Student: The target is a DUF2493 domain-containing protein from Flavilitoribacter nigricans.

Target sequence: MPGRRTVSNYDKKNLPFFSSMKLLITGSRAIAEIEANFTRLANEITSRYPNVSILLHGGARGADQLADRFARVHGLAVQVIRPDYQYYPEKLAPLMRNTELVELADAVVAFYGPKSKTGGTWDTVKKALAKNIPVTELFADGTVRHTPARLSLF

Starting minibinder: MDSERKEETMKRLEKFQKSVFEELLQLTQANVEDGDDLKKKMEMIEWLMFQLKLIKEAMEKLKKQ

Co-folded model of the target and the binder:
Amino acid sequence: MPGRRTVSNYDKKNLPFFSSMKLLITGSRAIAEIEANFTRLANEITSRYPNVSILLHGGARGADQLADRFARVHGLAVQVIRPDYQYYPEKLAPLMRNTELVELADAVVAFYGPKSKTGGTWDTVKKALAKNIPVTELFADGTVRHTPARLSLF
Amino acid sequence: MDSERKEETMKRLEKFQKSVFEELLQLTQANVEDGDDLKKKMEMIEWLMFQLKLIKEAMEKLKKQ
């Protein structure tokens, strides 16, 4: 087949799309904002997501502030989405905010606090798993669970 | 609440409701390979149904304003 290709136009017009890698940090407000917790979060991000370019978080205390610090220390862009209590009920605003964050995210790190069950963090993890993006869970007992994206060749 | 904010609030609630319905649909397509996966799936369904209840209550309250 005598395929015809416009090489010069392809080289100029078809530059690869650059996508920023957006990492969502979510977690308990009960996480103490101390060096040990920051180091734990920072080590996991740098080892597992070295190509992160944008950090996302919800603007709460605890895990979100550790994420904000990580972005400052590493010179990353940060995008914060807070619950909109002006327009939405107190029980719904955080859940709606979590959905918006997951919609933007390419991967999630969840930092669970001393209580093993938190509705907001657990909800965010479920949404990320349903989106089939990587999820890394840091548990209060020091263990880590990583769920990679499933490969979909078809 | 003015009518413009009420309409915008309702639109965002509807968007969130659609997102929750889509999550429920995706759960019906998942293959369950062990009992822990089934238990997690049922917990997710219960959680999503609770969210739908909250959304419905918020929409009803907004319509009354």
């Amino acid at each position: 087949m005598p395929g015809r290709r416009t090489v010069s136009n392809y080289d100029k017009k078809n530059l690869p799309f650059f996508s920023s890698m957006k990492l969502l940090i979510t977690g308990s407000r009960a996480i103490a904002e101390i060096e040990a917790n920051f180091t734990r979060l920072a080590n996991e991000i740098t080892s597992r997501y070295p190509n992160v370019s944008i950090l996302l978080h919800g603007g709460a205390r605890g895990a979100d502030q550790l994420a904000d610090r990580f972005a400052r220390v590493h010179g990353l862009a940060v995008q914060v989405i807070r619950p909109d209590y002006q327009y939405y009920p107190e029980k719904l605003a955080p859940l709606m905010r979590n959905t918006e964050l997951v919609e933007l995210a390419d991967a999630v790190v969840a930092f669970y606090g001393p209580k093993s069950k938190t509705g907001g963090t657990w909800d965010t993890v479920k949404k990320a798993l349903a989106k089939n993006i990587p999820v890394t869970e840091l548990f209060a007992d020091g263990t880590v669970r990583h769920t990679p994206a499933r490969l979909s060749l078809f | 609440m003015d009518s413009e904010r009420k309409e915008e609030t309702m639109k965002r609630l509807e968007k969130f409701q659609k997102s929750v319905f889509e999550e429920l649909l995706q759960l019906t397509q998942a293959n369950v390979e062990d009992g822990d996966d089934l238990k997690k799936k049922m917990e997710m369904i219960e959680w999503l149904m609770f969210q739908l209840k909250l959304i419905k209550e918020a929409m009803e309250k907004l319509k009354k304003q």

Tutor: Every structure and outcome here is a computer prediction, with no binding measurements behind it.

Student: Consider L54->K in the binder. Does it raise, lower, or preserve binding to the target?

Tutor: It is predicted to lower it. L54, on the binder's second helix, rests against the target's K91 and L92. With lysine there, the complex cannot be placed reliably. A positive charge probably suits neither the neighbouring lysine nor the greasy leucine.

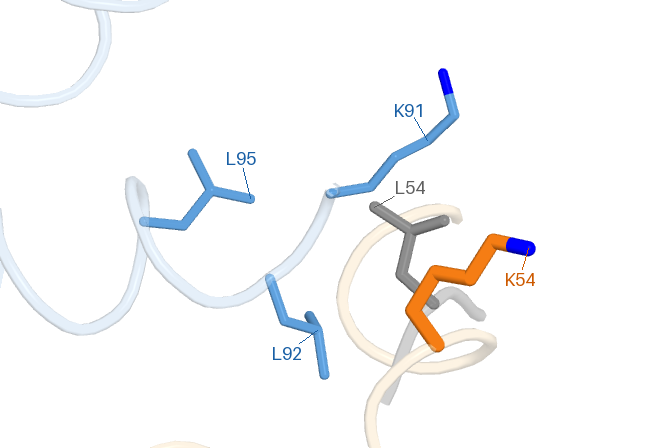
L54->K beside target K91, L92 and L95, with the old side chain in gray, the new one in orange and target residues in blue. Each close-up shows one of several predicted models, with close polar atoms joined by dashes; some don't hold up in repeat predictions, and the text doesn't count them.

Student: Would the R12->A + K15->Q mutant outcompete the starting design for the target?

Tutor: No, plausibly it would lose. On the first helix, R12 lies against the target's Y88 and K15 forms a salt bridge with its E103. The mutant's position is too uncertain to read new contacts. Removing positive charges near acidic target residues may be the cost, but neither replacement can be singled out.

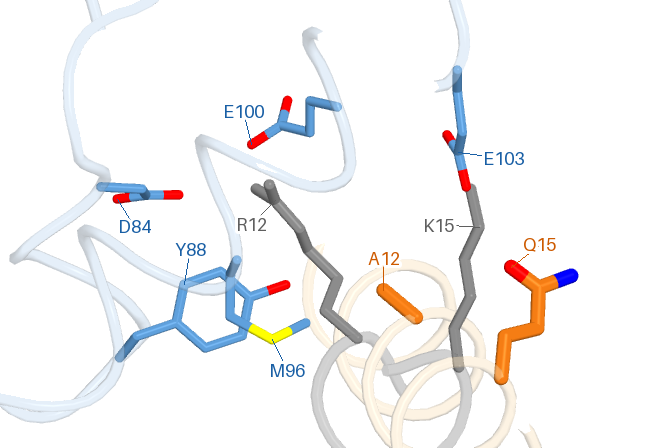
R12->A + K15->Q with target D84, Y88, M96, E100 and E103.

Student: How would E23->N change the interaction with the target?

Tutor: It is predicted to strengthen it greatly, and this mutant becomes the current lead. E23, on the first helix, only grazes the target's K126, K127 and A130, whereas asparagine settles against A130. The binder's T9 backbone and S19 gain hydrogen bonds to target Y88 and E103, respectively, although its R5 loses one to Y87 and its E22 comes near the like-charged E103. The shorter side chain may let the helix seat better, but the contacts only partly explain so large a gain.

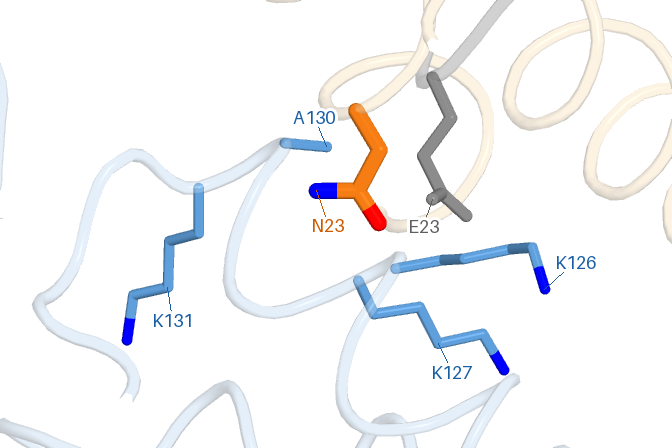
E23->N with target K126, K127, A130 and K131.

Student: Is the interaction likely to be reinforced by W47->F?

Tutor: No, likely undermined, and badly. W47, on the second helix, lies against the target's D123 and hydrogen-bonds to it. Phenylalanine touches target L95 and D123 but lacks the ring NH needed for that bond. The hydrogen bonds from the binder's T9 and S19 also go. Aromatic bulk alone seems insufficient here.

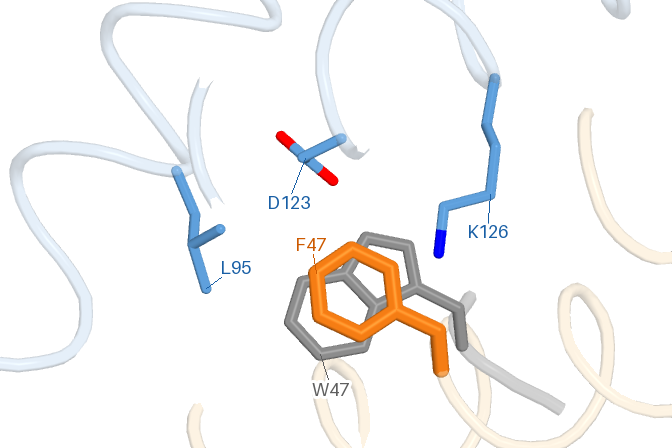
W47->F with target L95, D123 and K126.

Student: Consider M44->Q. Does it raise, lower, or preserve binding?

Tutor: It lowers predicted binding sharply. M44, on the second helix, nestles among the target's K126, L129 and A130. Glutamine meets target W122 instead, and the binder shifts, losing the salt bridge between its R12 and target D84. A polar amide is probably a poor match for the hydrocarbon surface that methionine covers.

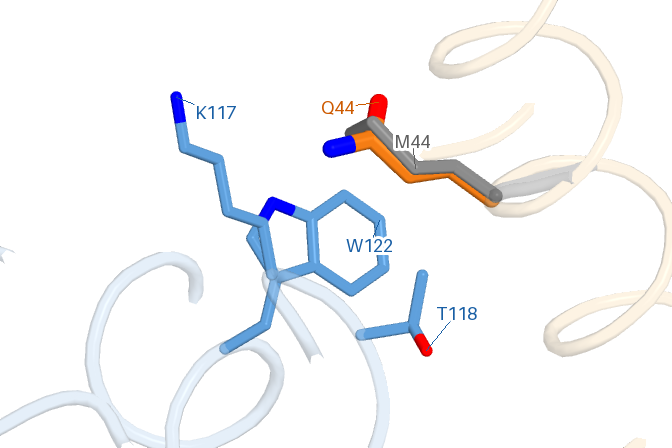
M44->Q with target K117, T118 and W122, the old binder overlaid on the new pose.

Student: Would the F16->Y mutant outcompete the current lead?

Tutor: No, plausibly it would lose by a wide margin. F16, on the first helix, sits against the target's L92, L95, M96 and T99. Tyrosine keeps those neighbours, but the binder's M1 leaves target Y87 and its R12 loses a salt bridge to E100. I infer that the added hydroxyl is hard to accommodate in this largely nonpolar patch.

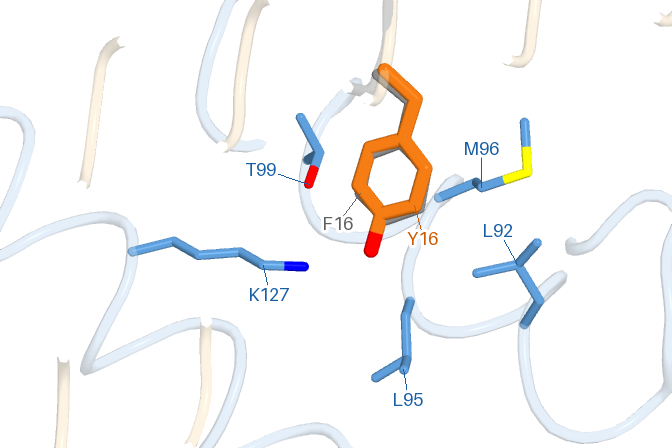
F16->Y with target L92, L95, M96, T99 and K127.

Student: How would Q51->T change the interaction?

Tutor: It would be expected to weaken it severely. Q51, on the second helix, leans on the target's L95 and hydrogen-bonds to its D123 and K127. Threonine makes neither bond and hardly reaches L95, and the binder moves. It is polar, but apparently too short for the job.

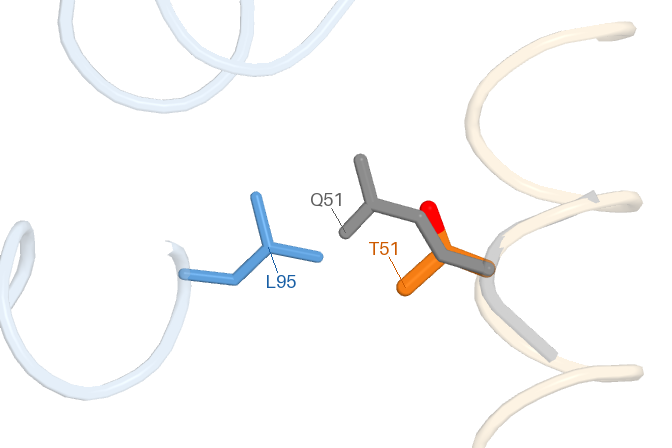
Q51->T with target L95, the old binder overlaid on the new pose.

Student: Is the interaction likely to be reinforced by W47->R?

Tutor: No, likely undermined, by a large amount. Arginine could in principle pair with the target's D123, but it lies against target W122 instead, and tryptophan's hydrogen bond is gone. The binder shifts, pulling its R12 off target D84 and Y88. Together with the phenylalanine result, this suggests the site wants a hydrogen-bond donor held in a broad, rigid ring.

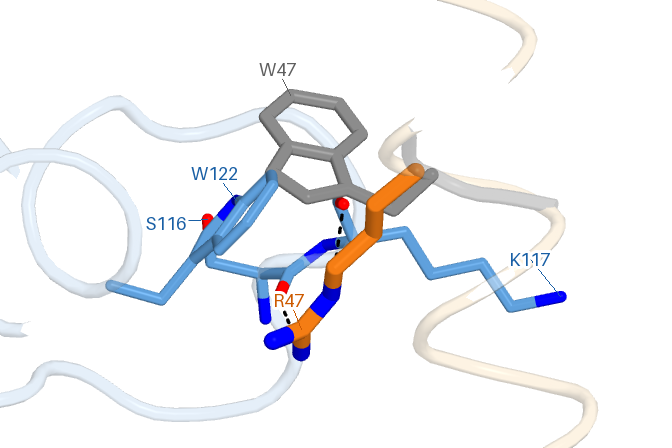
W47->R with target S116, K117 and W122, the old binder overlaid on the new pose.

Student: Consider E8->D + Q26->L. Does the pair raise, lower, or preserve binding?

Tutor: It is predicted to lower it substantially. Both positions are on the first helix, at the fringe of the interface. Residue 8 skims the target's Y88 before and after, while residue 26 goes from brushing target A130 to brushing A130 and K131. The binder's T9 loses its backbone hydrogen bond to Y88, but these small changes don't readily explain the drop.

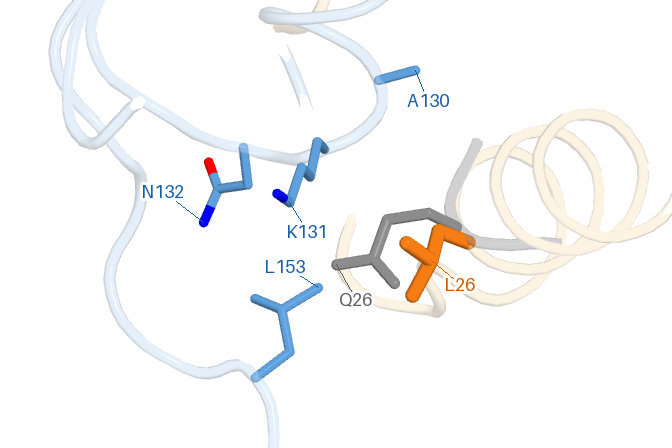
Q26->L with target A130, K131, N132 and L153.

Student: Would the Q51->L mutant outcompete the current lead?

Tutor: No, plausibly it would lose. Leucine keeps glutamine's contact with the target's L95 but cannot hydrogen-bond to D123 or K127. The binder slides, and its R12 trades target D84 for E103. As with threonine, the missing bonds may be what lets it drift.

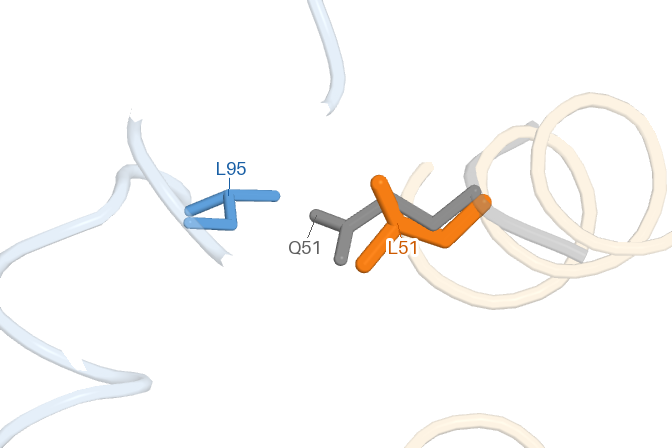
Q51->L with target L95, the old binder overlaid on the new pose.

Student: How would N23->D + Q26->E change the interaction?

Tutor: It likely wouldn't change it. Aspartate keeps asparagine's contact with the target's A130 and adds a salt bridge to its K131, while residue 26 still only skims A130. An exposed salt bridge may do little more than repay the water it displaces. Since an acid is tolerated at 23 here, the gain from E23->N may owe more to length than to charge.

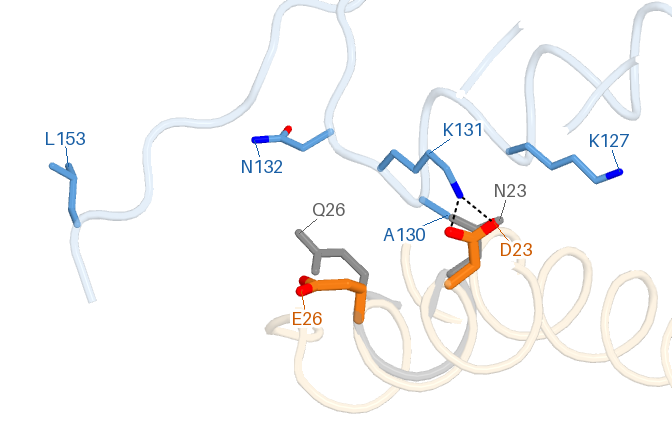
N23->D + Q26->E with target K127, A130, K131, N132 and L153.

Student: Is the interaction likely to be reinforced by Q26->L alone?

Tutor: No, likely left as is. Glutamine is in faint contact with the target's A130, and leucine rests against its K131 with no evident benefit. That points to E8->D, alone or in combination, as the trouble in the earlier pair. Aspartate is a poorer helix former than glutamate, which might contribute.

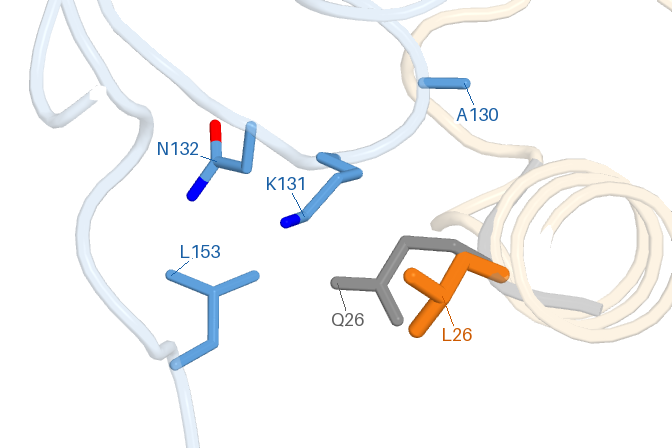
Q26->L with target A130, K131, N132 and L153.

Student: Consider N31->W. Does it raise, lower, or preserve binding?

Tutor: It is predicted to preserve it. Residue 31 lies in the loop between the binder's helices, and neither side chain keeps any lasting contact with the target. A big hydrophobic ring seems to add nothing without a surface to cover.

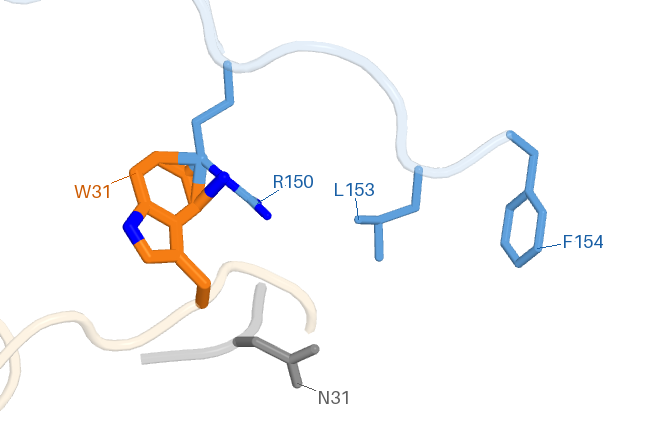
N31->W with target R150, L153 and F154.

Student: Would the T9->V + L13->M mutant outcompete the current lead?

Tutor: Yes, plausibly it would, so it takes over as the current lead, with N23 retained. Both replacements are on the first helix. T9 touches the target's Y88 and bonds to it through the backbone; valine gives up that bond but contacts both Y87 and Y88. Methionine at 13 stays on Y88 and loses leucine's contact with target M96. The binder's I55 also meets target L92, while its A58 leaves P89. Better nonpolar coverage of the tyrosines could explain the gain, though the credit belongs to the pair.

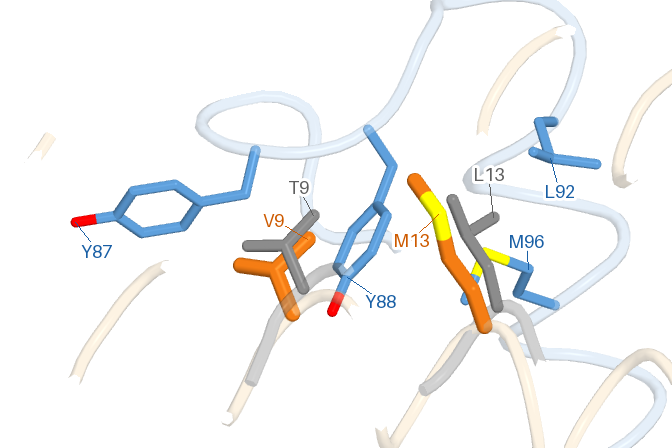
T9->V + L13->M with target Y87, Y88, L92 and M96.

Student: How would L54->M change the interaction?

Tutor: It likely wouldn't change it. In the current lead, L54 is only loosely in touch with the target's K91, L92 and L95. Methionine sits more firmly on L92, but the binder's I55 loses its hold there, so the effects may cancel. This position seems to accept another nonpolar residue more readily than lysine.

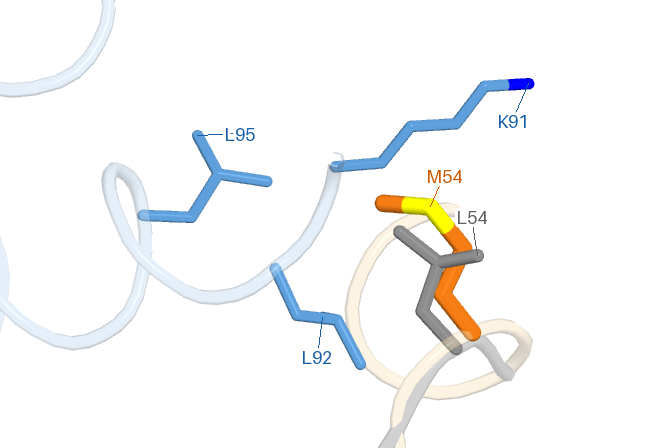
L54->M with target K91, L92 and L95.

Student: Is the interaction likely to be reinforced by N23->D + Q51->M?

Tutor: No, likely undermined. The binder shifts, and residue 23 moves from the target's A130 to its W122 and K126, forming a salt bridge with the lysine. Methionine at 51 keeps target L95 but loses the bonds to D123 and K127. Given the other results at these positions, I suspect Q51->M, although it isn't isolated here.

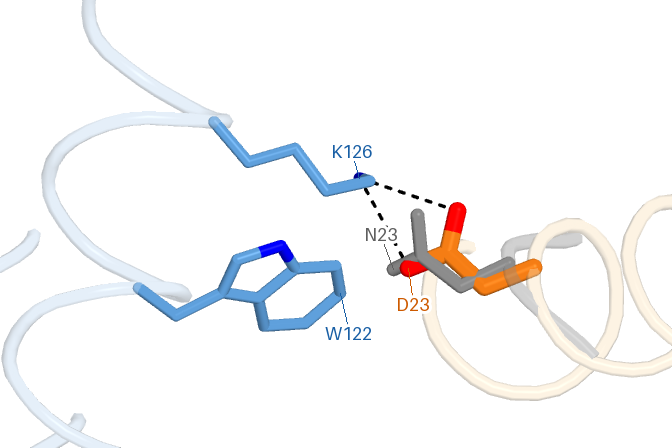
N23->D with target W122 and K126, the old binder overlaid on the new pose.

Student: Consider M1->Y. Does it raise, lower, or preserve binding?

Tutor: It lowers predicted binding a great deal. M1, at the binder's nonhelical tip, lies against the target's Y87, while tyrosine finds no stable partner. The binder's R12 also loses target D84, and its L27 loses A130. Flexible methionine may tuck in where a ring cannot, but the size of the effect is hard to explain.

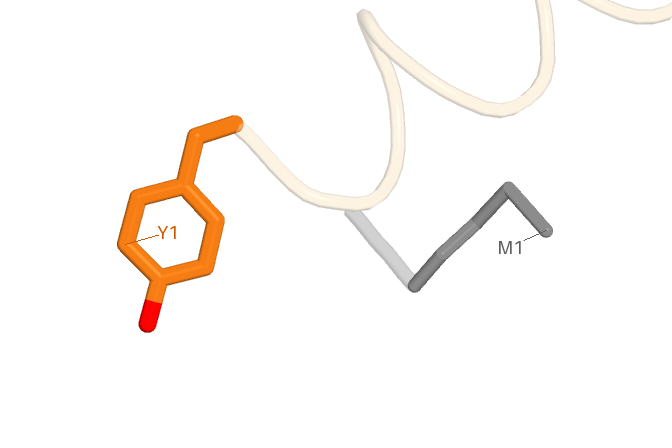
M1->Y, with the old binder overlaid on the new pose and no target residue near enough to draw.

Student: Would the K40->E + M44->Q mutant outcompete the current lead?

Tutor: No, plausibly it would lose. K40, on the second helix, has no regular target partner, whereas glutamate touches the target's K117. Glutamine at 44 abandons target K126, L129 and A130 for K117 and W122, hydrogen-bonding to the K117 backbone. The binder shifts, and its R12 loses target D84, Y88 and E100. This resembles M44->Q alone, suggesting that the new contacts don't make up for methionine.

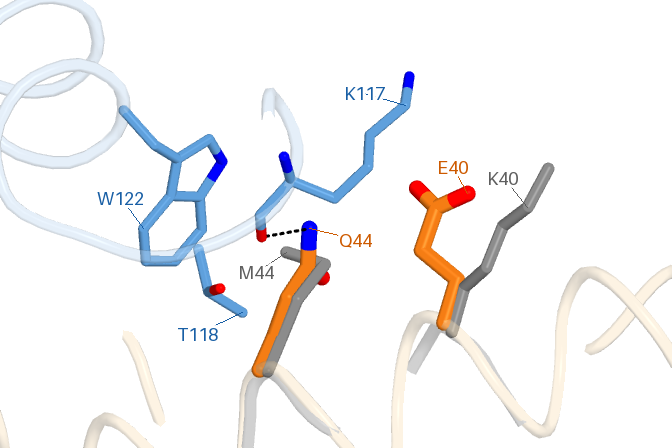
K40->E + M44->Q with target K117, T118 and W122, the old binder overlaid on the new pose.

Student: Which design comes out best overall?

Tutor: The one carrying T9->V + L13->M + E23->N. It is predicted to bind far better than the starting design, with a confidently modelled interface.

Final sequence: MDSERKEEVMKRMEKFQKSVFENLLQLTQANVEDGDDLKKKMEMIEWLMFQLKLIKEAMEKLKKQ

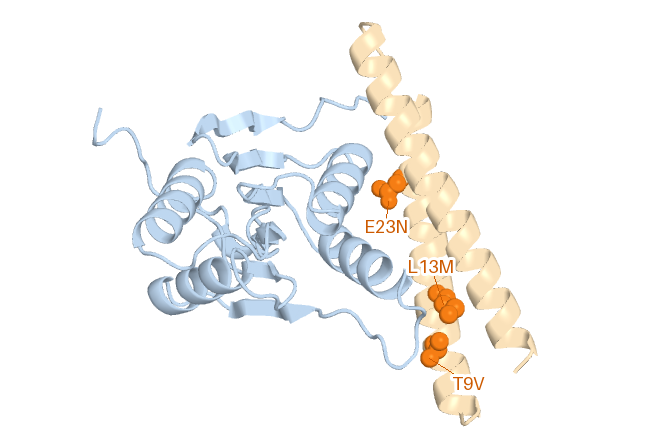
The whole final complex, with the target in pale blue, the binder in pale orange and side chains that differ from the start as orange spheres.

Student: What does this target want from a binder?

Tutor: The predictions favor a nonpolar centre with precisely placed polar anchors. Binder F16 covers the target's L92, L95, M96 and T99, and binder M44 covers its K126, L129 and A130. The binder's W47 donates a hydrogen bond to target D123, and its Q51 has the reach to bond with both D123 and K127.

Toward one end, they favor the binder's M1, V9 and M13 against target Y87 and Y88, with its R12 bridging to D84 and E100. Toward the other, they favor a short polar residue at binder position 23, beside target A130. Binder positions 26 and 31 look permissive, and 54 accepts leucine or methionine.

They argue against added polarity at binder positions 16 and 44, losing the hydrogen bonds at 47 and 51, lysine at 54, tyrosine at 1, removing the positive charges at 12 and 15 together, and possibly aspartate at 8.